# Fitting an antibody to the strands and charges of CheW

This site on the chemotaxis protein CheW, from Gemmatimonas, poses a mixed chemical problem: greasy valines sit among aspartates, glutamates and arginines. A binder has to cover the hydrophobic surface without stranding the charges beside it.

Target: MSTFKSTALFAVRRRAVSTVERATFVCFSIGAHRLAGPVELIDRVLRPSTDTPGVSFEGRELPYADLASPLGLALGGGAVGLRRVLVAHVNDTWWALPVDAVHDVVSVDASEVLPLPAGHPDAHRVGAIATFTRGGSTVLVLDLVRLLR

Starting antibody Fv: VH: DVQLQESGPSLVKPSQTLSLTCSVTGDIDDIFFWSWIRKFPGNRLEYMGFVSSFGSTDYNPSLKSRISITRDTSKNQYYLDLNSVTTEDTATYYCANHSLDYWGQGTLVTVSA VL: DIVLTQSPATLSVTPGNSVSLSCRASQSISSRLHWYQQKSHESPRLLIKYAKERVSGIPSRFSGSGSGTDFTLSINSVETEDFGMYFCQQGYSTPVTFGGGTKLEIK

A model of the two together, with the target as the first chain:
């Protein structure tokens, strides 16, 4: 299955309420944007190393992978204490993904996650597949499987 | 290295609230949520839920009306409250990190009149 | 909820022989399956993550395979310290679920 499970789940949520499932996301930011990735793909959230272009994780040296540029974003260089590295296991590969902050881990019902329309200009081009709302803010759900090939 | 330890009563009466504490020591800066798991007599394991480092929770639907997981970040302590217990809640209770690779030693709680 | 069915429930083996433990998921979980060992009076110990990645410090006689719905934990040349309970656990969707376990015991 090349498509992420949460995306497929949300595409079929309109059938019956009794088949509604839940999804859990790690919520993070790049610049001013609120983003989310499925918790099942994110093994750890680490503080970045001060002097190296990567992290050491469970005996692995993981160079930083650029998640921001494919999204048309730039890391904002926020306060050092807020920066984090998402360690993800995607397509049988380990990834170290710098982000400007991690804000929350949230569990949402499928009914709260709205698929982006086909051809939605900016989000679909950069691999966002859905949205949900938290604290009055729109959070974009990324398709990490597609983004981290 | 991270070390977890459960504490609380070993005997609780039916209809009361089971309350447990998970105390965490070591390097916890890279861990972002904490889970409670229980093992029933007969070796069945049940994931109960988590609380995140930011205070968000998610609970197993089978326990949703009875469970509360909270935290005190200043003490690195995480708490389980399970309301209205019955003898079917007799189990060994564990706390664990997100990846379930650090577990406490477990504490047996017996629910008996 | 995703149901994980482990078989057999009990597996009797003479030390030195090899065994395979099965875990079957009620739906595809990709490679998001993990294996644990639990000996009497101990906490679960993670052996294999993501179906096949042995955790640091776990003996090479342990290996995992499978994807989708069918997964196997293999133990080559079982040693006396290996007897105990073995659980699989899925990390594909919430809530996290565990298999019912396989008891590995001396023949």
């Amino acid at each position: 299955m090349s498509t992420f499970k949460s995306t497929a789940l949300f595409a079929v949520r309109r059938r019956a309420v009794s088949t509604v499932e839940r999804a859990t996301f790690v919520c993070f930011s790049i610049g001013a944007h609120r983003l989310a990735g499925p918790v099942e793909l994110i093994d750890r959230v680490l503080r970045p190393s001060t002097d190296t272009p990567g992290v050491s994780f469970e005996g692995r040296e993981l160079p930083y992978a650029d998640l921001a540029s494919p999204l048309g974003l730039a890391l904002g260089g926020g306060a050092v204490g807020l920066r984090r590295v998402l360690v993800a296991h995607v397509n049988d590969t380990w990834w170290a993904l710098p982000v400007d902050a991690v804000h929350d881990v949230v569990s949402v019902d499928a009914s709260e996650v709205l698929p982006l329309p086909a051809g939605h200009p900016d989000a679909h081009r950069v691999g966002a597949i859905a949205t949900f709302t938290r604290g009055g803010s729109t959070v974009l759900v990324l398709d990490l499987v597609r983004l981290l090939r | 290295d991270v070390q977890l330890q459960e504490s609380g009563p070993s005997l609780v009466k039916p209809s009361q609230t089971l309350s447990l504490t998970c105390s965490v020591t070591g390097d916890i800066d890279d861990i972002f949520f904490w889970s409670w798991i229980r093992k029933f007599p007969g070796n069945r394991l049940e994931y109960m839920g988590f609380v995140s480092s930011f205070g968000s929770t998610d609970y197993n639907p089978s326990l949703k009306s009875r469970i509360s997981i909270t935290r005190d970040t200043s003490k690195n302590q995480y708490y389980l409250d399970l309301n209205s217990v019955t003898t079917e809640d007799t189990a060994t209770y564990y706390c664990a990190n997100h990846s379930l690779d650090y577990w406490g030693q477990g504490t047996l709680v017996t629910v008996s009149a | 909820d995703i149901v994980l069915t482990q078989s057999p429930a009990t597996l009797s083996v003479t030390p030195g022989n090899s065994v395979s433990l099965s875990c079957r998921a009620s739906q595809s979980i990709s490679s998001r399956l993990h294996w644990y060992q639990q000996k009497s009076h101990e906490s679960p110990r993670l052996l294999i993550k993501y179906a096949k990645e042995r955790v640091s410090g776990i003996p090479s006689r342990f290996s995992g395979s499978g994807s989708g719905t069918d997964f196997t934990l293999s133990i080559n040349s079982v040693e006396t310290e290996d007897f105990g309970m073995y659980f699989c656990q899925q990390g594909y969707s919430t809530p996290v679920t565990f298999g019912g376990g396989t008891k590995l015991e001396i023949k």

Every complex here is a model, and every binding outcome is predicted from those models rather than measured. Residues are numbered sequentially along each chain. Each mutant is compared with its parent, the best design up to that point.

## The light-chain loops and heavy-chain aromatics

What do light-chain S31Q and R32L do together? Ser31 grazes target Asp92, while Arg32 hydrogen-bonds to the backbone of target Glu40 and His89 and rests against Leu41.

Prediction: affinity decreases sharply, and no reliable pose emerges. Leucine cannot replace arginine's hydrogen bonds, a plausible cause, though the pair leaves the blame unassigned.

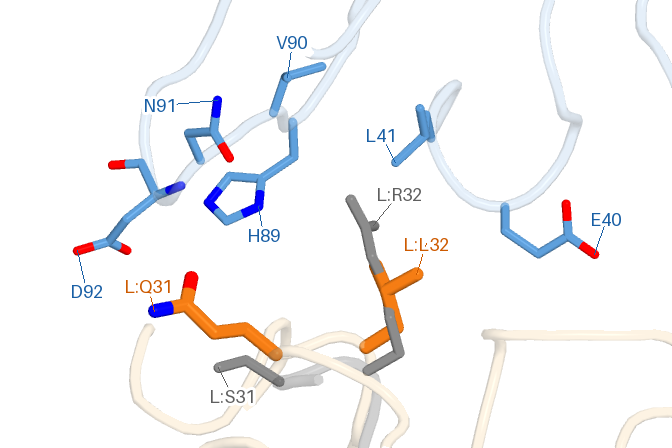
Light-chain S31Q and R32L near target Glu40, His89 and Asp92, with old side chains gray, new ones orange and target residues blue. Each close-up shows one of several predicted models, with close polar atoms joined by dashes; some don't hold up in repeat predictions, and the text doesn't count them.

How does heavy-chain S56Y fare with light-chain Y92R? Ser56 hydrogen-bonds to target Asp104, and Tyr92 only brushes target Glu40.

Prediction: a steep decrease in affinity, with no dependable placement of the antibody. Either the added bulk or the new charge could be responsible.

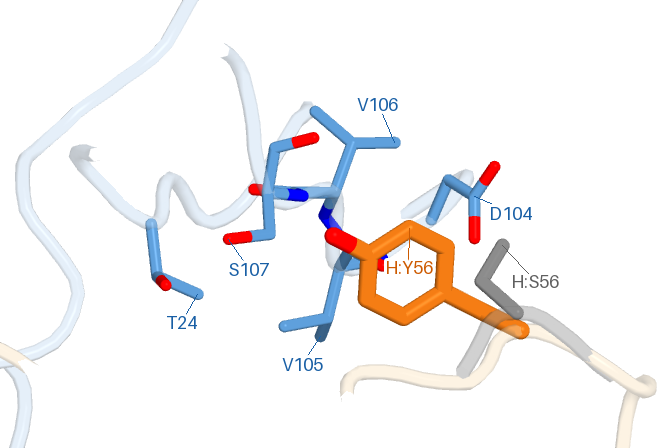
Heavy-chain S56Y, overlaid on the parent's pose, near target Asp104 and Val105.

What follows from heavy-chain F32H and F54V? Phe32 lies against target Val45 and Val105, and Phe54 spans target Val102, His103 and Asp104.

Prediction: affinity decreases. His32 makes no lasting contact, Val54 reaches only Asp104, and heavy-chain Asp30 and Ser52 lose their packing. The more polar ring and shorter side chain probably cover these strands less well.

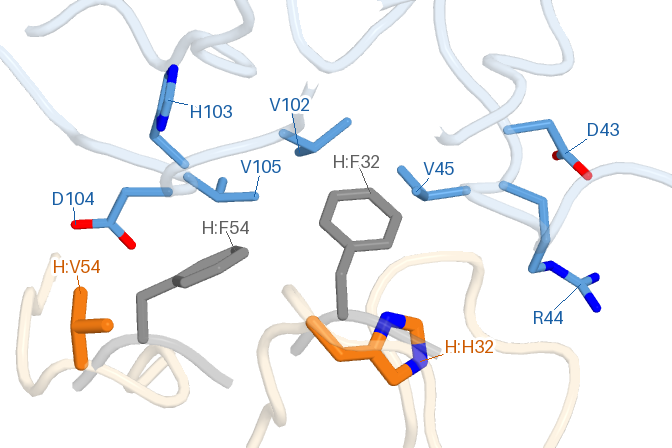
Heavy-chain F32H and F54V beside target Val45 and Val102 through Val105.

What if light-chain Y92R is paired with light-chain Y50L? Tyr92 skims target Glu40, while Tyr50 hydrogen-bonds to target Asp43 and leans on His89 and Trp94.

Prediction: affinity decreases greatly, and the pose is uncertain. Arg92 recurs in this poor result, making it suspect, but losing Tyr50's hydroxyl could also matter.

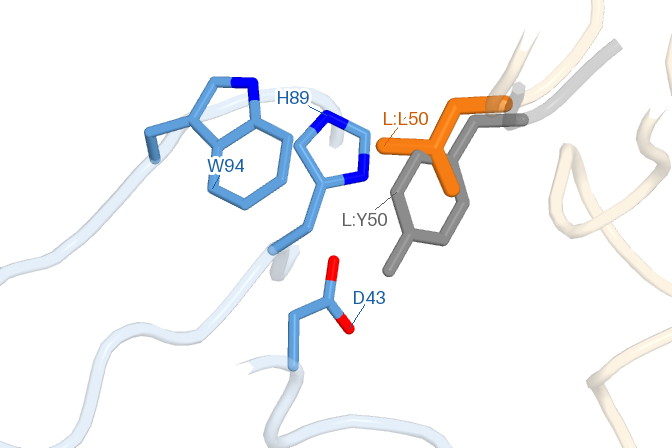
Light-chain Y50L near target Asp43, His89 and Trp94.

How about heavy-chain F32I and F33L? Both phenylalanines touch target Val105, with Phe32 also meeting Val45 and Phe33 meeting Val39.

Prediction: affinity increases, and this mutant becomes the parent. Ile32 keeps Val45 and Val105, while Leu33 keeps only Val105. Heavy-chain His98 gains a hydrogen bond to the target's Val39 backbone, though light-chain Lys49 loses its salt bridge to target Asp43. The smaller side chains may let His98 approach, but neither mutation earns separate credit.

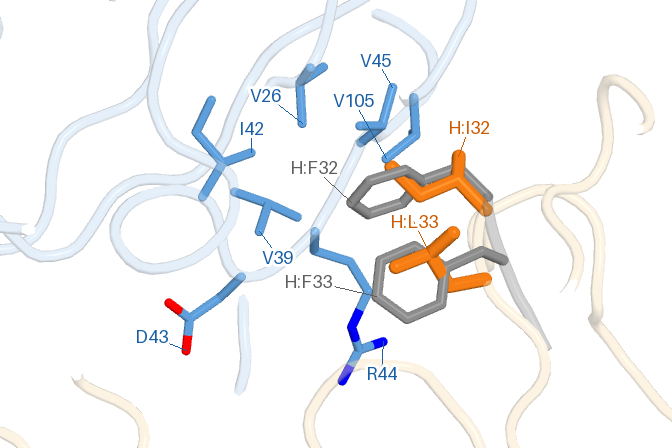
Heavy-chain F32I and F33L among target Val39, Val45 and Val105.

## The second heavy-chain loop and third light-chain loop

What comes of heavy-chain D58T with light-chain Y92V? Asp58 forms a salt bridge with target Arg22 and a hydrogen bond with Ser107. In this parent, Tyr92 rests on target Lys5 and bonds to its backbone.

Prediction: affinity holds about level, and the parent stays. Thr58 merely packs against Ser107, and Val92 grazes target Thr7 and Glu40. A new hydrogen bond from light-chain Thr94 to Glu40 may offset the losses.

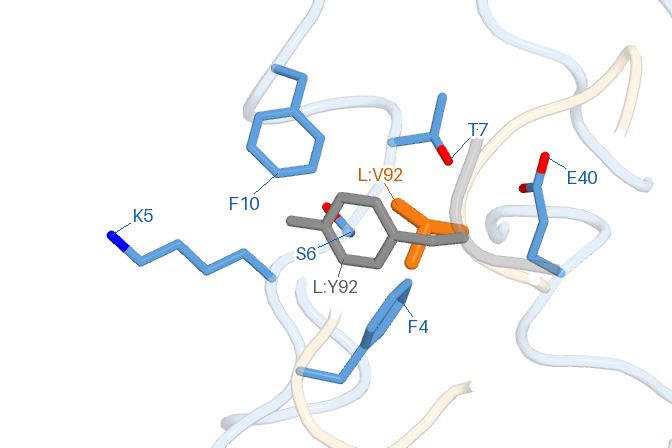
Light-chain Y92V near target Lys5, Thr7 and Glu40.

Where do heavy-chain F54I and light-chain S30A lead? Phe54 covers target Val102 through Asp104, whereas Ser30 has no regular partner.

Prediction: affinity decreases, even though light-chain Lys49 regains target Asp43. Ala30 stays out of contact, and Ile54, like valine before it, reaches only Asp104. This stretch seems to prefer a broad ring to a branched side chain.

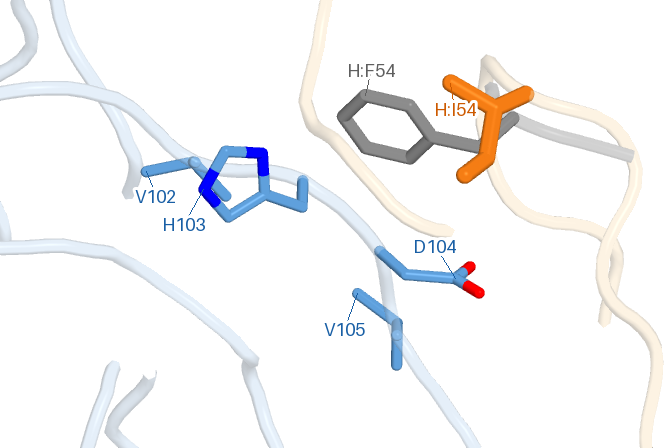
Heavy-chain F54I beside target Val102 through Val105.

What does light-chain T94L do alone? Thr94 lightly touches target Arg22, Thr24 and Glu40.

Prediction: an increase in affinity, so Leu94 is carried forward. Its backbone hydrogen-bonds to Glu40, while heavy-chain Ile32, Ser56 and Asp58 each give up some contact. A backbone bond does not require leucine, so the benefit may come from how the loop settles.

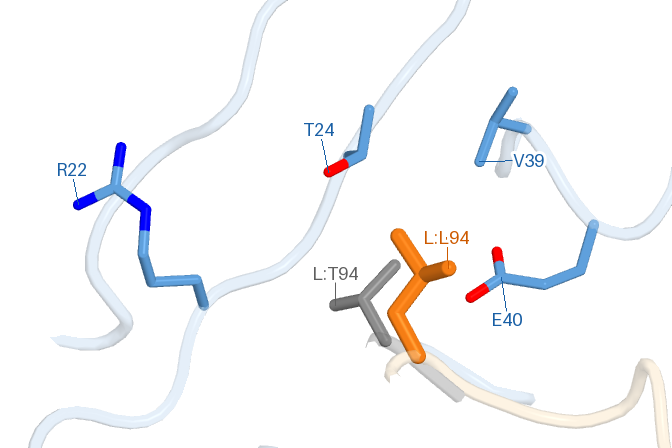
Light-chain T94L near target Arg22, Thr24 and Glu40.

And light-chain Y92N? Tyr92 now makes only glancing contact with target Lys5, Ser6, Ala8 and Glu40.

Prediction: affinity is essentially unchanged, so tyrosine stays. Asn92 just brushes Glu40, suggesting that the ring contributes little here.

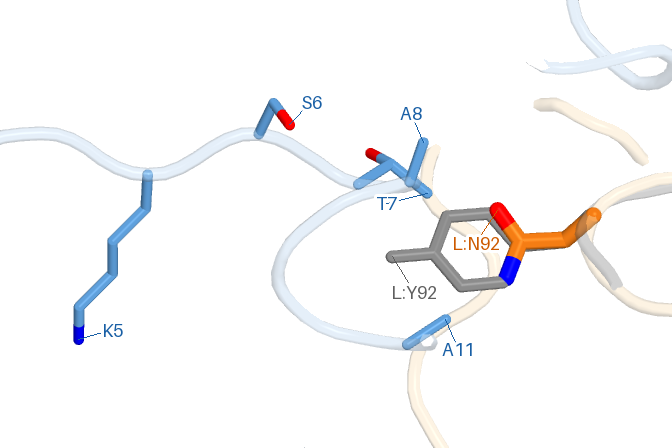
Light-chain Y92N near target Lys5, Ser6 and Ala8.

## The valine patch and its polar rim

What happens with heavy-chain I32F and light-chain G91S? Ile32 now packs only against target Val45, and Gly91 skims target Glu40.

Prediction: affinity increases, and both mutations enter the parent. The restored Phe32 contacts target Val26, Val39, Ile42, Arg44, Val45 and Val105, while Ser91 remains marginal. Hydrogen bonds appear from heavy-chain Asp58 to target Thr24 and from heavy-chain Ser99 to target Arg44, and light-chain Leu94 settles against Glu40. The ring plausibly fills the patch better now that its neighbor is Leu33, though Ser91 may also help.

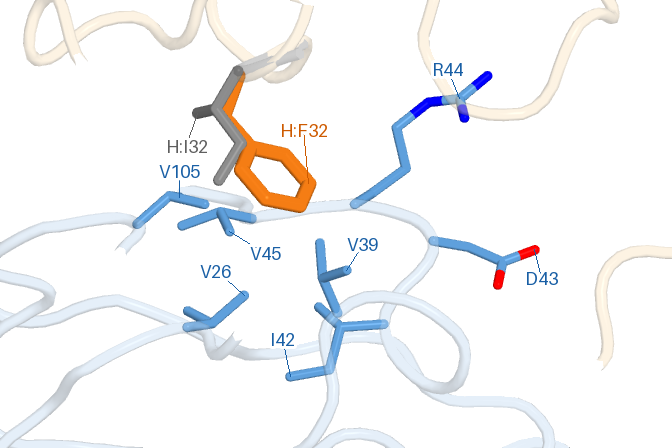
Heavy-chain I32F among target Val26, Val39, Ile42, Val45 and Val105.

How do light-chain Q27D and Y50L compare with that parent? Gln27 has no consistent contact, while Tyr50 still bonds to target Asp43 and lies against His89 and Trp94.

Prediction: affinity decreases. Asp27 finds no partner, and Leu50 keeps the packing but loses the hydrogen bond. Light-chain Ser31 also loses its bond to target Asp92. The missing hydroxyl is a likely contributor, although the added charge is not tested separately.

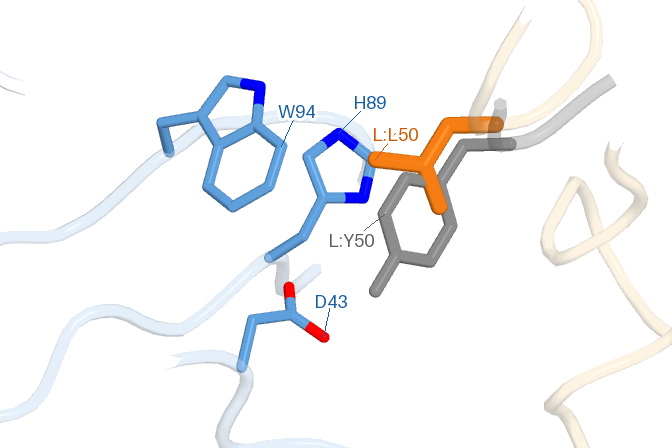
Light-chain Y50L facing target Asp43, His89 and Trp94.

What about light-chain R32L by itself? Arg32 still bonds to the backbone of target Glu40 and His89 and touches Leu41.

Prediction: affinity decreases sharply. Leu32 meets target Phe4 instead. Heavy-chain Asp58 and Ser99 and light-chain Leu94 lose hydrogen bonds, although heavy-chain Ser56 gains one. Arginine's long, hydrogen-donating side chain appears to anchor the wider interface.

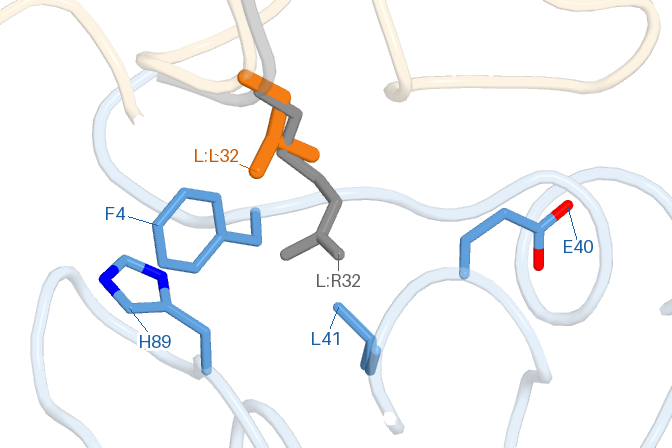
Light-chain R32L with target Phe4, Glu40, Leu41 and His89.

## The edges of the interface

What is the effect of light-chain K49N and S93Q? Lys49, a framework residue, pairs with target Glu58 and rests on Trp94, while Ser93 grazes target Glu40.

Prediction: little change in affinity, and the parent stands. Both new side chains make only faint contact, and the salt bridge disappears. Heavy-chain Asp30, Phe54 and Ser99 lose some contact too, perhaps balanced by heavy-chain His98 and light-chain Tyr50 packing against target Asp43.

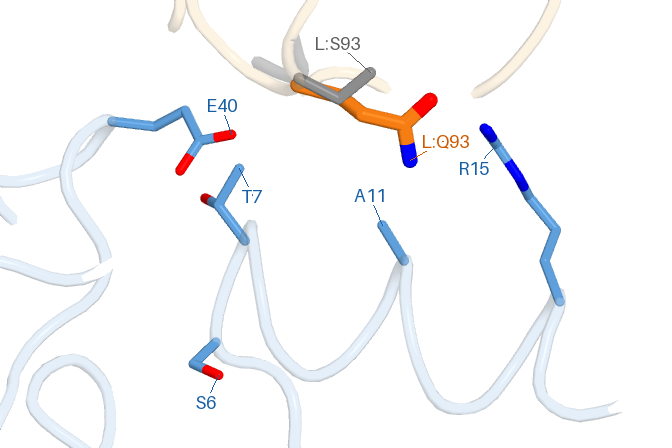
Light-chain S93Q near target Thr7 and Glu40.

How does heavy-chain F54Y behave with light-chain Y92M? Phe54 covers target Val102 through Val105, and Tyr92 brushes target Ser6 and Glu40.

Prediction: affinity stays about the same, and neither mutation is kept. Tyr54 preserves the ring's contacts, Met92 meets target Thr7, and heavy-chain Ser99 loses its bond to the target's Asp43 backbone. The extra hydroxyl seems tolerated.

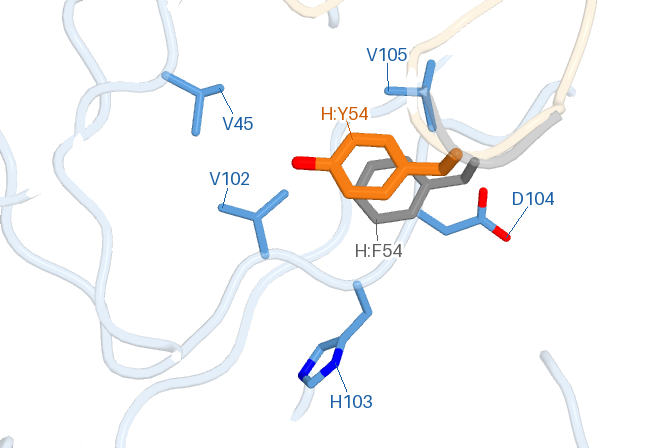
Heavy-chain F54Y along target Val102 through Val105.

What if heavy-chain F54Y is combined with heavy-chain D30P? Phe54 covers that same stretch, while Asp30 touches target Leu46 and shares a backbone-to-backbone hydrogen bond with Val45.

Prediction: affinity barely moves, so the parent remains. Tyr54 again matches phenylalanine's contacts. Pro30 keeps Leu46 and the backbone bond, presumably through its carbonyl, and adds target Arg44. Contacts lost by heavy-chain Asp58 and Ser99 and light-chain Leu94 may cancel that gain.

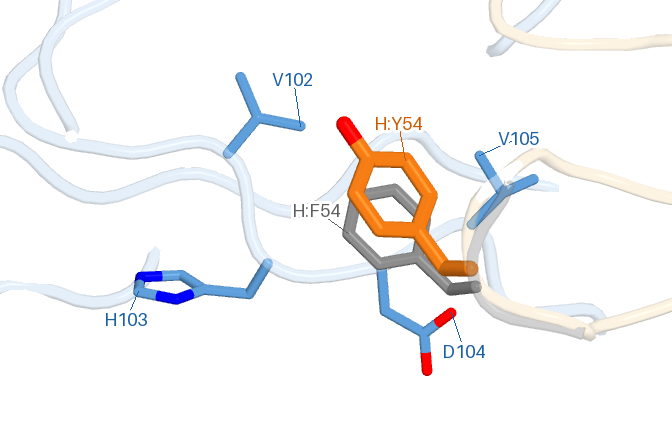
Heavy-chain F54Y beside target Val102, His103, Asp104 and Val105.

## The whole interface

The best design differs from the start by heavy-chain F33L and light-chain G91S and T94L. Its predicted affinity is far higher, and its interface is modeled with confidence.

Final design: VH: DVQLQESGPSLVKPSQTLSLTCSVTGDIDDIFLWSWIRKFPGNRLEYMGFVSSFGSTDYNPSLKSRISITRDTSKNQYYLDLNSVTTEDTATYYCANHSLDYWGQGTLVTVSA VL: DIVLTQSPATLSVTPGNSVSLSCRASQSISSRLHWYQQKSHESPRLLIKYAKERVSGIPSRFSGSGSGTDFTLSINSVETEDFGMYFCQQSYSLPVTFGGGTKLEIK

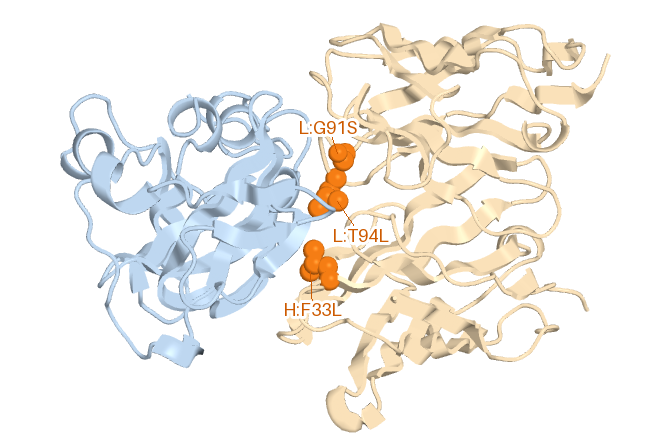
The final complex, with the target pale blue, the binder pale orange and side chains that differ from the start as orange spheres.

The predictions favor a hydrophobic center with a hydrogen-bonded rim. On the heavy chain, that means Phe32 beside Leu33 on the target's valine patch, and phenylalanine or tyrosine at 54 across target Val102 through Val105. On the light chain, they favor Arg32 bonding to the target's backbone, Tyr50 reaching target Asp43, and Leu94 beside target Glu40.

The salt bridges from heavy-chain Asp58 and light-chain Lys49 look negotiable, and light-chain 92 accepts varied neutral side chains. The clearest mutation to avoid is light-chain R32L. Valine or isoleucine at heavy-chain 54 and leucine or arginine at light-chain 50 and 92, respectively, also look unfavorable, though each appears only in paired mutations.